# Designing a nanobody against a ribonuclease P protein

The target is the ribonuclease P protein component from Chthonomonadales.

Target sequence: MLPALNRLRKNRDFRTAYAKGRSHVHPLAVLYILKRRQTEDRLGKPVTGIRIGFVVSKKQGKAVVRNRIKRRLREAIRQGKTLGVTSNLDLIFVGRSGLKDASWSEIQTAIDDLLQRGGLKEARGASPDTNSP

Starting nanobody (numbered sequentially, not by an antibody scheme): QVQLQESGGGLVQAGGSLRLTCALSERIDSFPGLGWFRQPPGKEREFVASLDIVEDKTHYTDSVKGRFTISRDNAENTLYLQMNSLKTEDTAVYYCAAKELSPDDTSDEFQYWGQGTQVTVSS

The predicted pose of the binder on its target:
């Protein structure tokens, strides 16, 4: 039973995550992570699981290019595995200039690295236990 | 609310140095960009220097290149402008400013501004 991945949309929610969340830096992106205290949106509807926002600078291209970058980031997260996370979390990925030219493998590696350092994913191919006890 | 407060201005002789400080009420690395602007007497406010936090890159107006340095201290939530080899034409009110991250793209405009600090360079 995996939490649904919802889009983070409100300026206020972005501001809160930037101001109070933890951050991790990778050459291709920055990840901000905030544990939410509120469990309802502005309309009173429950908000559970992980909300994800993406920010890509206008310097990286026109809207079509930026939306393609955001779509690739979201897909990399969806294909990844977020282990052990059932908390209400807000994540913001801020794209850096190298993203528009990055290969799919490089984007996946960046996302995996950021999620691992954020405590949201185990290392890829997690280290084997010493033989079965 | 986001607040910015400049300090470190004053009267200095040409050729001298000053360091301006901008204290931010929130974590400095939560802004995609920060900058310094100035308003000379009787003129409109003009760009001086900026720091792109996401890319960790700086930009300067031509008239201050090599003399001014923008920098930051994340632990103190502070932006600096080191001004060396000051000239009388550097006389102005100096403002720090910050950009806001938006949900869909980075804003190119500075939304948060300080009250300003006066720098006067005498000959």
């Amino acid at each position: 039973m995996l939490p649904a991945l919802n889009r983070l949309r409100k300026n206020r929610d972005f501001r809160t995550a930037y101001a109070k969340g933890r951050s991790h830096v990778h050459p291709l992106a920055v990840l901000y992570i905030l544990k939410r205290r509120q469990t309802e949106d502005r309309l009173g509807k429950p908000v559970t699981g992980i909300r994800i926002g993406f920010v890509v600078s206008k310097k990286q291209g026109k809207a079509v290019v930026r939306n393609r970058i955001k779509r690739r980031l979201r897909e990399a997260i969806r294909q990844g595995k977020t282990l052990g996370v059932t908390s209400n979390l807000d994540l913001i990925f801020v794209g850096r200039s190298g993203l528009k030219d990055a290969s799919w493998s490089e984007i996946q590696t960046a996302i995996d690295d950021l999620l691992q350092r954020g405590g949201l994913k185990e290392a890829r191919g997690a280290s084997p236990d010493t033989n079965s006890p | 609310q986001v607040q910015l407060q400049e300090s470190g201005g004053g009267l200095v002789q040409a050729g001298g140095s000053l360091r301006l400080t901008c204290a931010l009420s929130e974590r400095i690395d939560s802004f995609p960009g920060l900058g310094w602007f100035r308003q000379p007497p009787g003129k409109e406010r003009e760009f001086v220097a900026s720091l792109d936090i996401v890319e960790d890159k700086t930009h300067y107006t031509d008239s201050v290149k090599g003399r001014f340095t923008i920098s930051r201290d994340n632990a103190e939530n502070t932006l600096y402008l080191q001004m060396n080899s000051l000239k009388t034409e550097d006389t102005a009110v100096y403002y720090c400013a910050a950009k806001e991250l938006s949900p869909d793209d980075t804003s190119d405009e500075f939304q948060y501004w300080g009250q300003g600090t006066q720098v006067t360079v005498s000959s």

All structures and binding outcomes here are computed predictions, not measurements.

## Variant 1

Problem: What does T106Y, in the nanobody's CDR3 loop, do to binding?

Solution: The variant is expected to be a stronger binder. Threonine only grazes target K58, whereas tyrosine lies against target V55, V56 and S57 and makes backbone hydrogen bonds with V56 and K58. Binder D108 also gains a salt bridge to target K59. The larger ring plausibly helps by covering more surface. This becomes the parent sequence, the best so far, which later variants build on and are compared with.

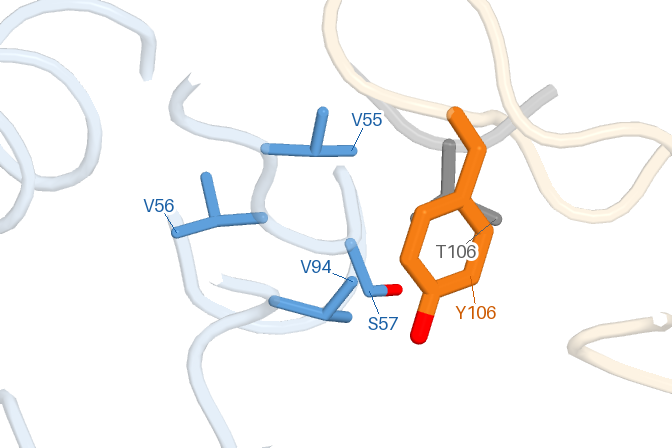
T106Y beside target V55, V56, S57 and V94, with the old side chain gray, the new one orange and target residues blue. Only one of the repeated predictions is pictured each time, with dashes for its possible hydrogen bonds; the discussion ignores those that don't recur across predictions.

## Variant 2

Problem: How does G33A/K57T, in CDR1 and CDR2, compare?

Solution: Predicted binding is about the same, so the parent sequence stays. Neither position touches the target steadily before or after, which may explain the tolerance.

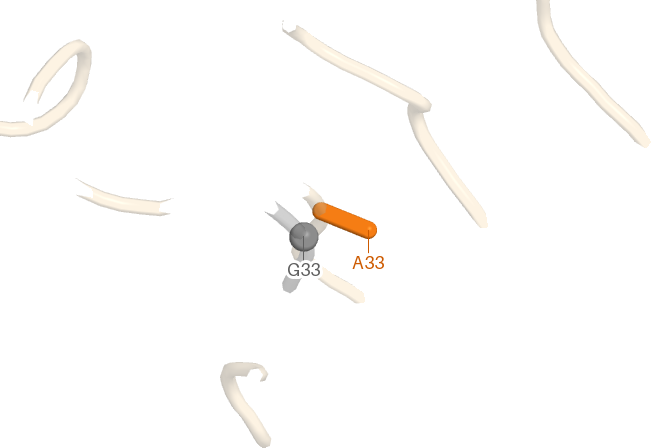
G33A, with no target residue close enough to draw.

## Variant 3

Problem: What follows from V54N/P103Y, in CDR2 and CDR3?

Solution: A weaker binder is expected, and the pair is dropped. In the parent sequence, binder V54 rests against target V94 and R96, and binder P103 against target N11 and F14. The variant cannot be placed reliably. A polar asparagine or a bulky tyrosine could each disturb these nonpolar contacts.

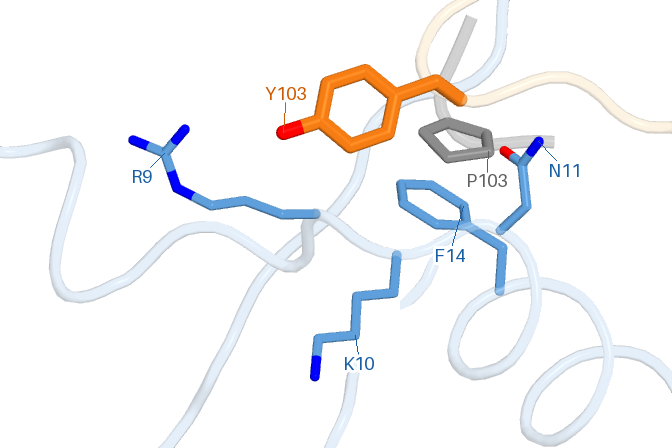
P103Y near target R9, K10, N11 and F14.

## Variant 4

Problem: How does S30T/D52E/S102K/Y106R, spanning all three loops, fare?

Solution: It is expected to be a much weaker binder and is discarded. Its position on the target is uncertain. The replacements alter binder S30's contact with target Y18, D52's salt bridge with target K59, and the Y106 ring. Adding lysine and arginine near an already positive surface may cause repulsion, though no replacement is tested alone.

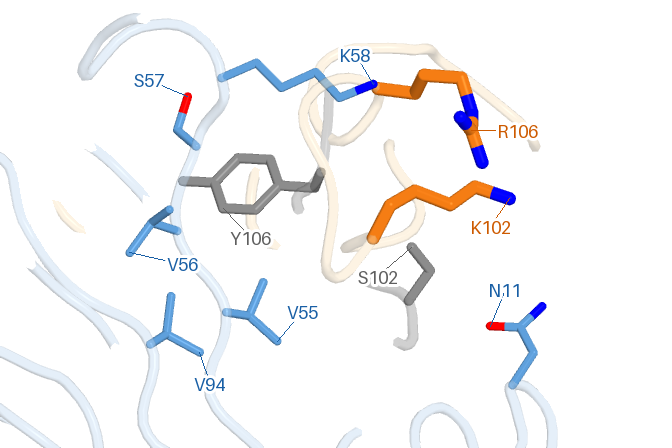
Y106R and S102K laid onto the earlier pose, near target N11, V55 to K58 and V94.

## Variant 5

Problem: What happens with Y106D alone?

Solution: This is expected to be a weaker binder, so tyrosine stays. Aspartate makes a salt bridge with target R66 and a backbone hydrogen bond to target K58, but gives up the ring's contacts with V55 to S57. Neighboring binder D105 loses its own bridge to R66, suggesting that the new charge merely takes over an existing interaction.

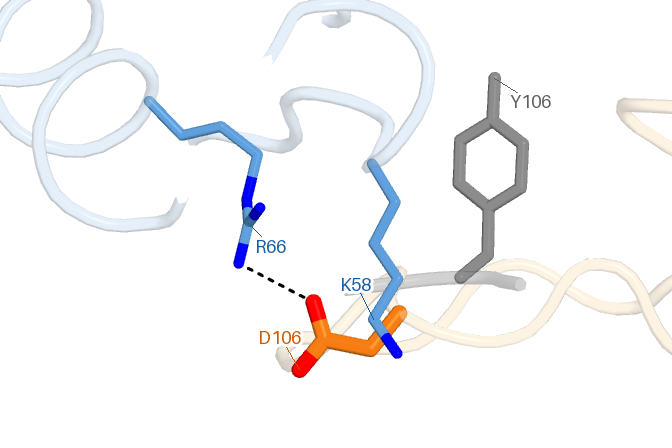
Y106D near target K58 and R66, with the old binder laid onto the new pose.

## Variant 6

Problem: What is the effect of D29S/S30W in CDR1?

Solution: The prediction is a weaker binder, and the parent sequence stands. Binder D29 has a backbone hydrogen bond to target Y32, and S30 sits against target Y18. Tryptophan may be too large here, but the variant has no dependable pose to confirm that.

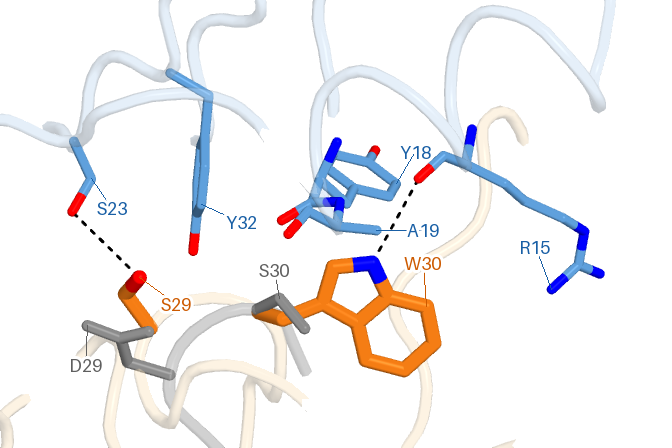
S30W and D29S near target R15, Y18, A19, S23 and Y32.

## Variant 7

Problem: Where does S30I/L101V, in CDR1 and CDR3, lead?

Solution: It too is expected to be a weaker binder and is set aside. Both original residues lean on target Y18, and the new arrangement is unresolved. The shorter valine might reach that ring less well, although either replacement could be responsible.

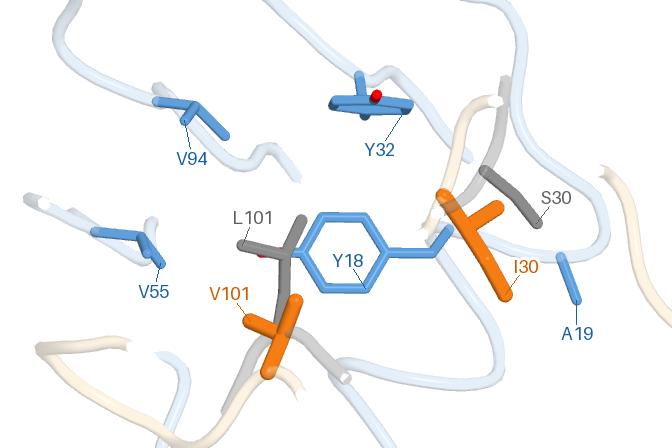
L101V and S30I near target Y18, A19, Y32, V55 and V94.

## Variant 8

Problem: What does E55D/P103V, in CDR2 and CDR3, change?

Solution: Weaker binding is expected, so neither replacement is kept. Binder E55 hydrogen-bonds to target S97, while P103 meets target N11 and F14. No reliable pose emerges. Losing proline's rigidity could loosen CDR3, but the shortened acid is not ruled out.

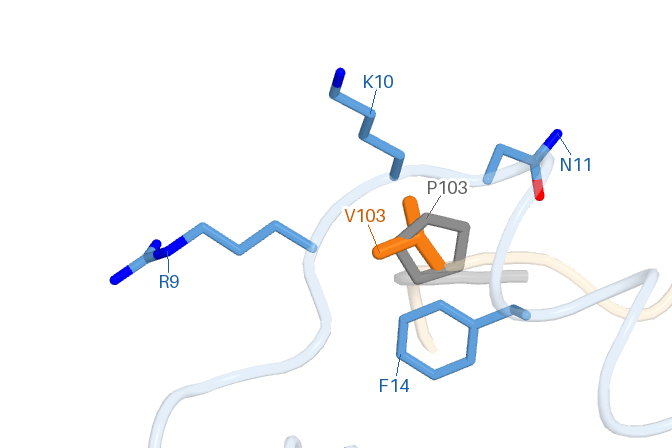
P103V near target R9, K10, N11 and F14.

## Variant 9

Problem: How does D29L/S102L/P103E/Y106T compare with the parent sequence?

Solution: The combination is expected to be a weaker binder and is not adopted. Binder L102 gains contact with target N11, and E103 forms a salt bridge with target R7 while still touching F14. However, L29 loses the backbone hydrogen bond to target Y32, T106 gives up target V55 to S57, and binder D105 loses its hold on target V56. The losses apparently outweigh the gains.

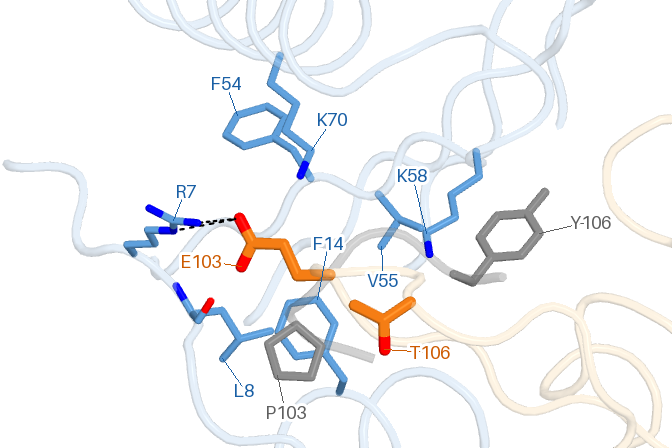
P103E and Y106T near target R7, L8, F14, F54, V55, K58 and K70.

## Variant 10

Problem: What results from P32R/Y106D, in CDR1 and CDR3?

Solution: A stronger binder is expected, and it becomes the parent sequence. Binder R32 only brushes target S57, where proline had no steady contact, and D106 settles against target K58. Elsewhere, binder E26 and S30 engage target R15, and L101 reaches target V94.

Since Y106D alone is unfavorable in variant 5, P32R makes the difference in this pairing. Its own contact explains little, so it may act by reshaping CDR1.

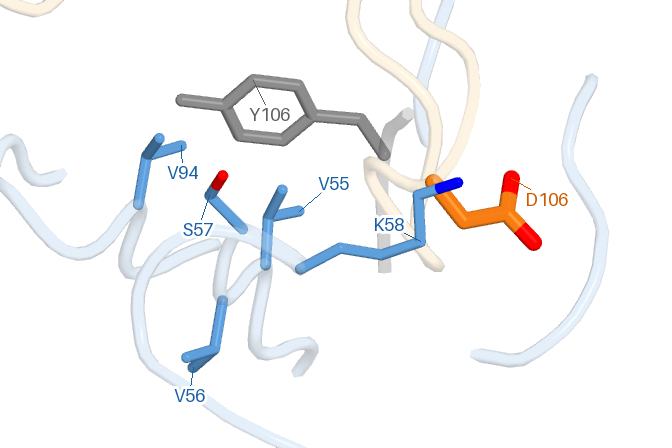
Y106D near target V55 to K58 and V94.

## Variant 11

Problem: How does R27S/F31D/L101K/D105I, in CDR1 and CDR3, perform?

Solution: This variant is expected to be a much weaker binder and is rejected. It has no trustworthy pose. Binder R27 hydrogen-bonds to the backbone of target G21, F31 and D105 touch the target only lightly, and L101 nestles among target Y18, Y32 and V94. A charged lysine in that hydrophobic patch is a plausible, unproven cause.

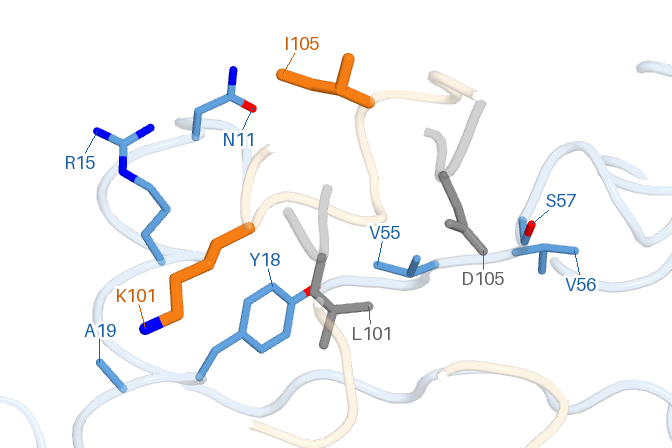
L101K and D105I near target N11, R15, Y18, A19 and V55 to S57.

## Variant 12

Problem: What does S102L do by itself in CDR3?

Solution: It is expected to give a stronger binder and is carried forward. Serine scarcely reaches target V55, while leucine lies against target N11 and R15, probably burying more surface on that helix. Binder E100 takes over from E26 in pairing with target R15, and P103 gains contact with target V55. Variant 9 also contains this leucine, so a useful replacement can be hidden by its companions.

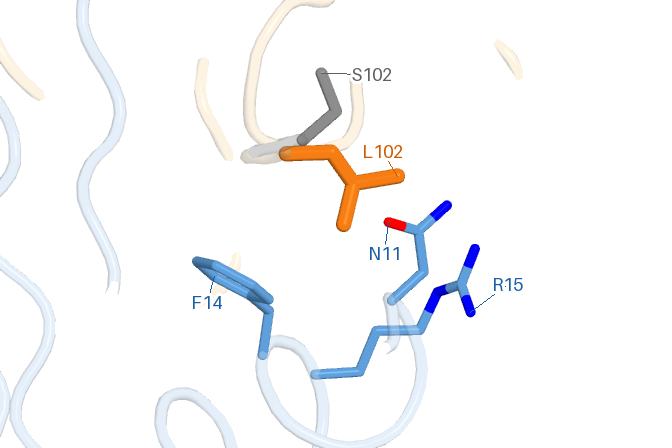
S102L beside target N11, F14 and R15.

## Variant 13

Problem: What comes of S107Y/D108E in CDR3?

Solution: Binding is expected to stay about level, and the parent sequence is retained. Neither position holds a steady target contact in either design, so the extra bulk seems to go unused.

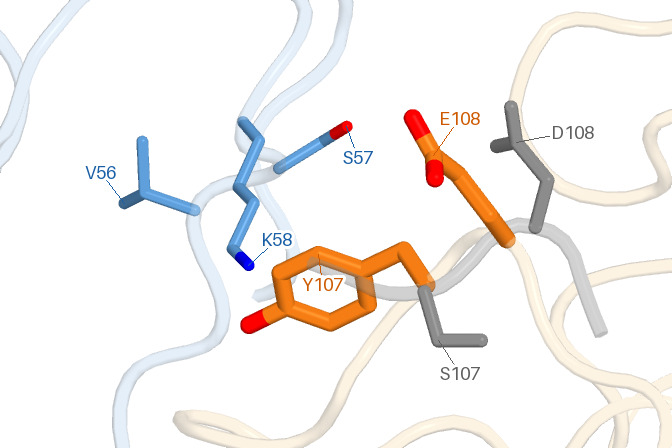
S107Y and D108E near target V56, S57 and K58.

## Variant 14

Problem: What is the outcome of R27S/D29L/S30I/E55D, in CDR1 and CDR2?

Solution: The variant is expected to be a stronger binder and becomes the parent sequence. The pose shifts. Binder positions 27 and 29 give up hydrogen bonds to target G21 and Y32, but S27 meets target A19, and I30 spreads across target R15, Y18 and A19. Binder D55 keeps the hydrogen bonds to target S97 and adds a backbone bond to R96. Binder K57 now reaches target S97, and D108 pairs with target K59.

Each replacement appears in an earlier unfavorable variant, so context probably matters, and none can be credited alone.

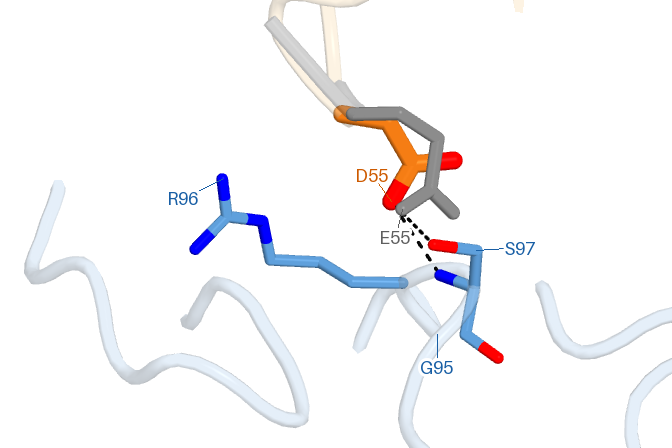
E55D beside target G95, R96 and S97.

## Variant 15

Problem: How does S27W in CDR1 affect binding?

Solution: Here a weaker binder is expected, so serine remains. Both side chains touch target A19, and the large ring finds no new partner. The contacts do not explain the decline.

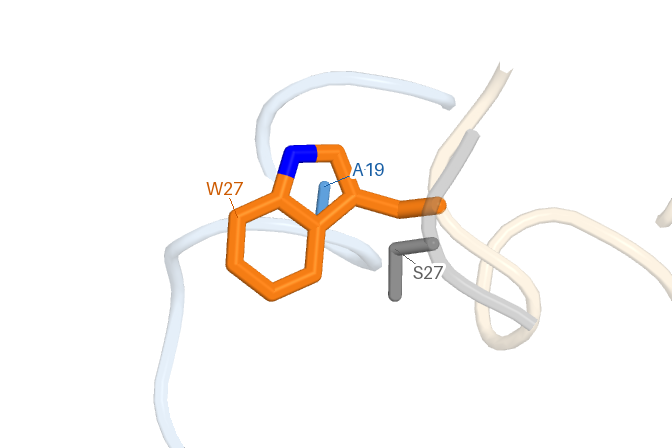
S27W beside target A19.

## Variant 16

Problem: What difference does I30Y make in CDR1?

Solution: An about equally strong binder is expected, and isoleucine stays. Tyrosine covers the same target residues, R15, Y18 and A19. Binder L29 gains contact with target Y32, while S27 and D55 lose some of theirs, which may even things out.

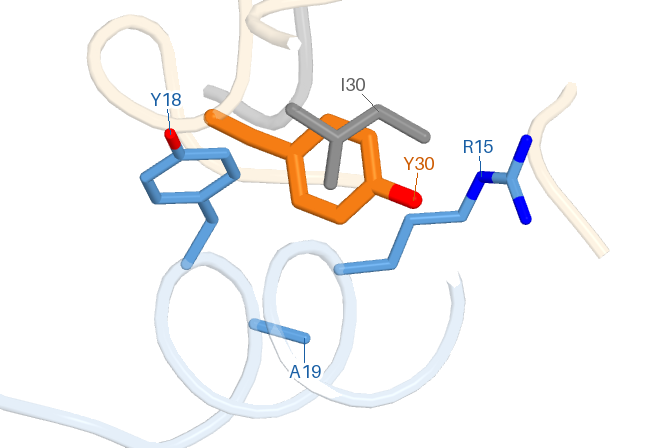
I30Y beside target R15, Y18 and A19.

## What this target wants from a binder

Variant 14 is the best design overall. It carries R27S/D29L/S30I/P32R/E55D/S102L/T106D, has a confidently modelled interface, and is expected to be a much stronger binder than the start.

Final sequence: QVQLQESGGGLVQAGGSLRLTCALSESILIFRGLGWFRQPPGKEREFVASLDIVDDKTHYTDSVKGRFTISRDNAENTLYLQMNSLKTEDTAVYYCAAKELLPDDDSDEFQYWGQGTQVTVSS

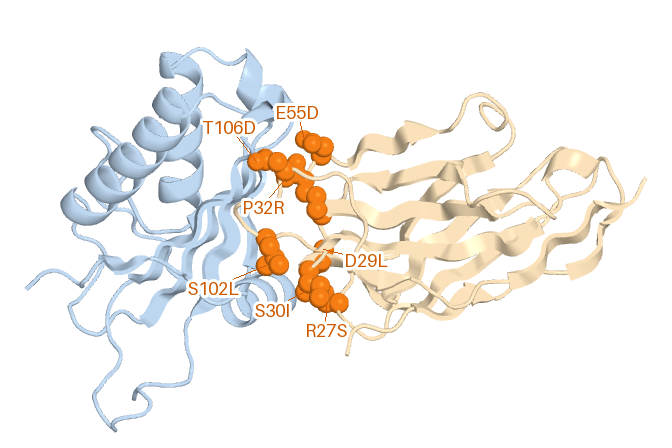
The final complex, with the target pale blue, the binder pale orange and side chains that differ from the start as orange spheres.

The predictions favor nonpolar side chains against the target's helix and neighboring strands. Binder position 30 takes isoleucine or tyrosine against target R15, Y18 and A19. Binder L101 covers target Y18 and V94, L102 covers N11 and F14, P103 covers F14 and V55, and V54 meets V94.

Around this patch, the predictions favor acids: binder E100 by target R15, D108 by K59, D55 by R96 and S97, and D106 by K58, the last only when accompanied by binder R32.

Avoid tryptophan at binder position 27, where small serine does better in the predictions. Lysine at 101 or 102 and replacement of P103 also look risky, although that evidence comes only from combined replacements.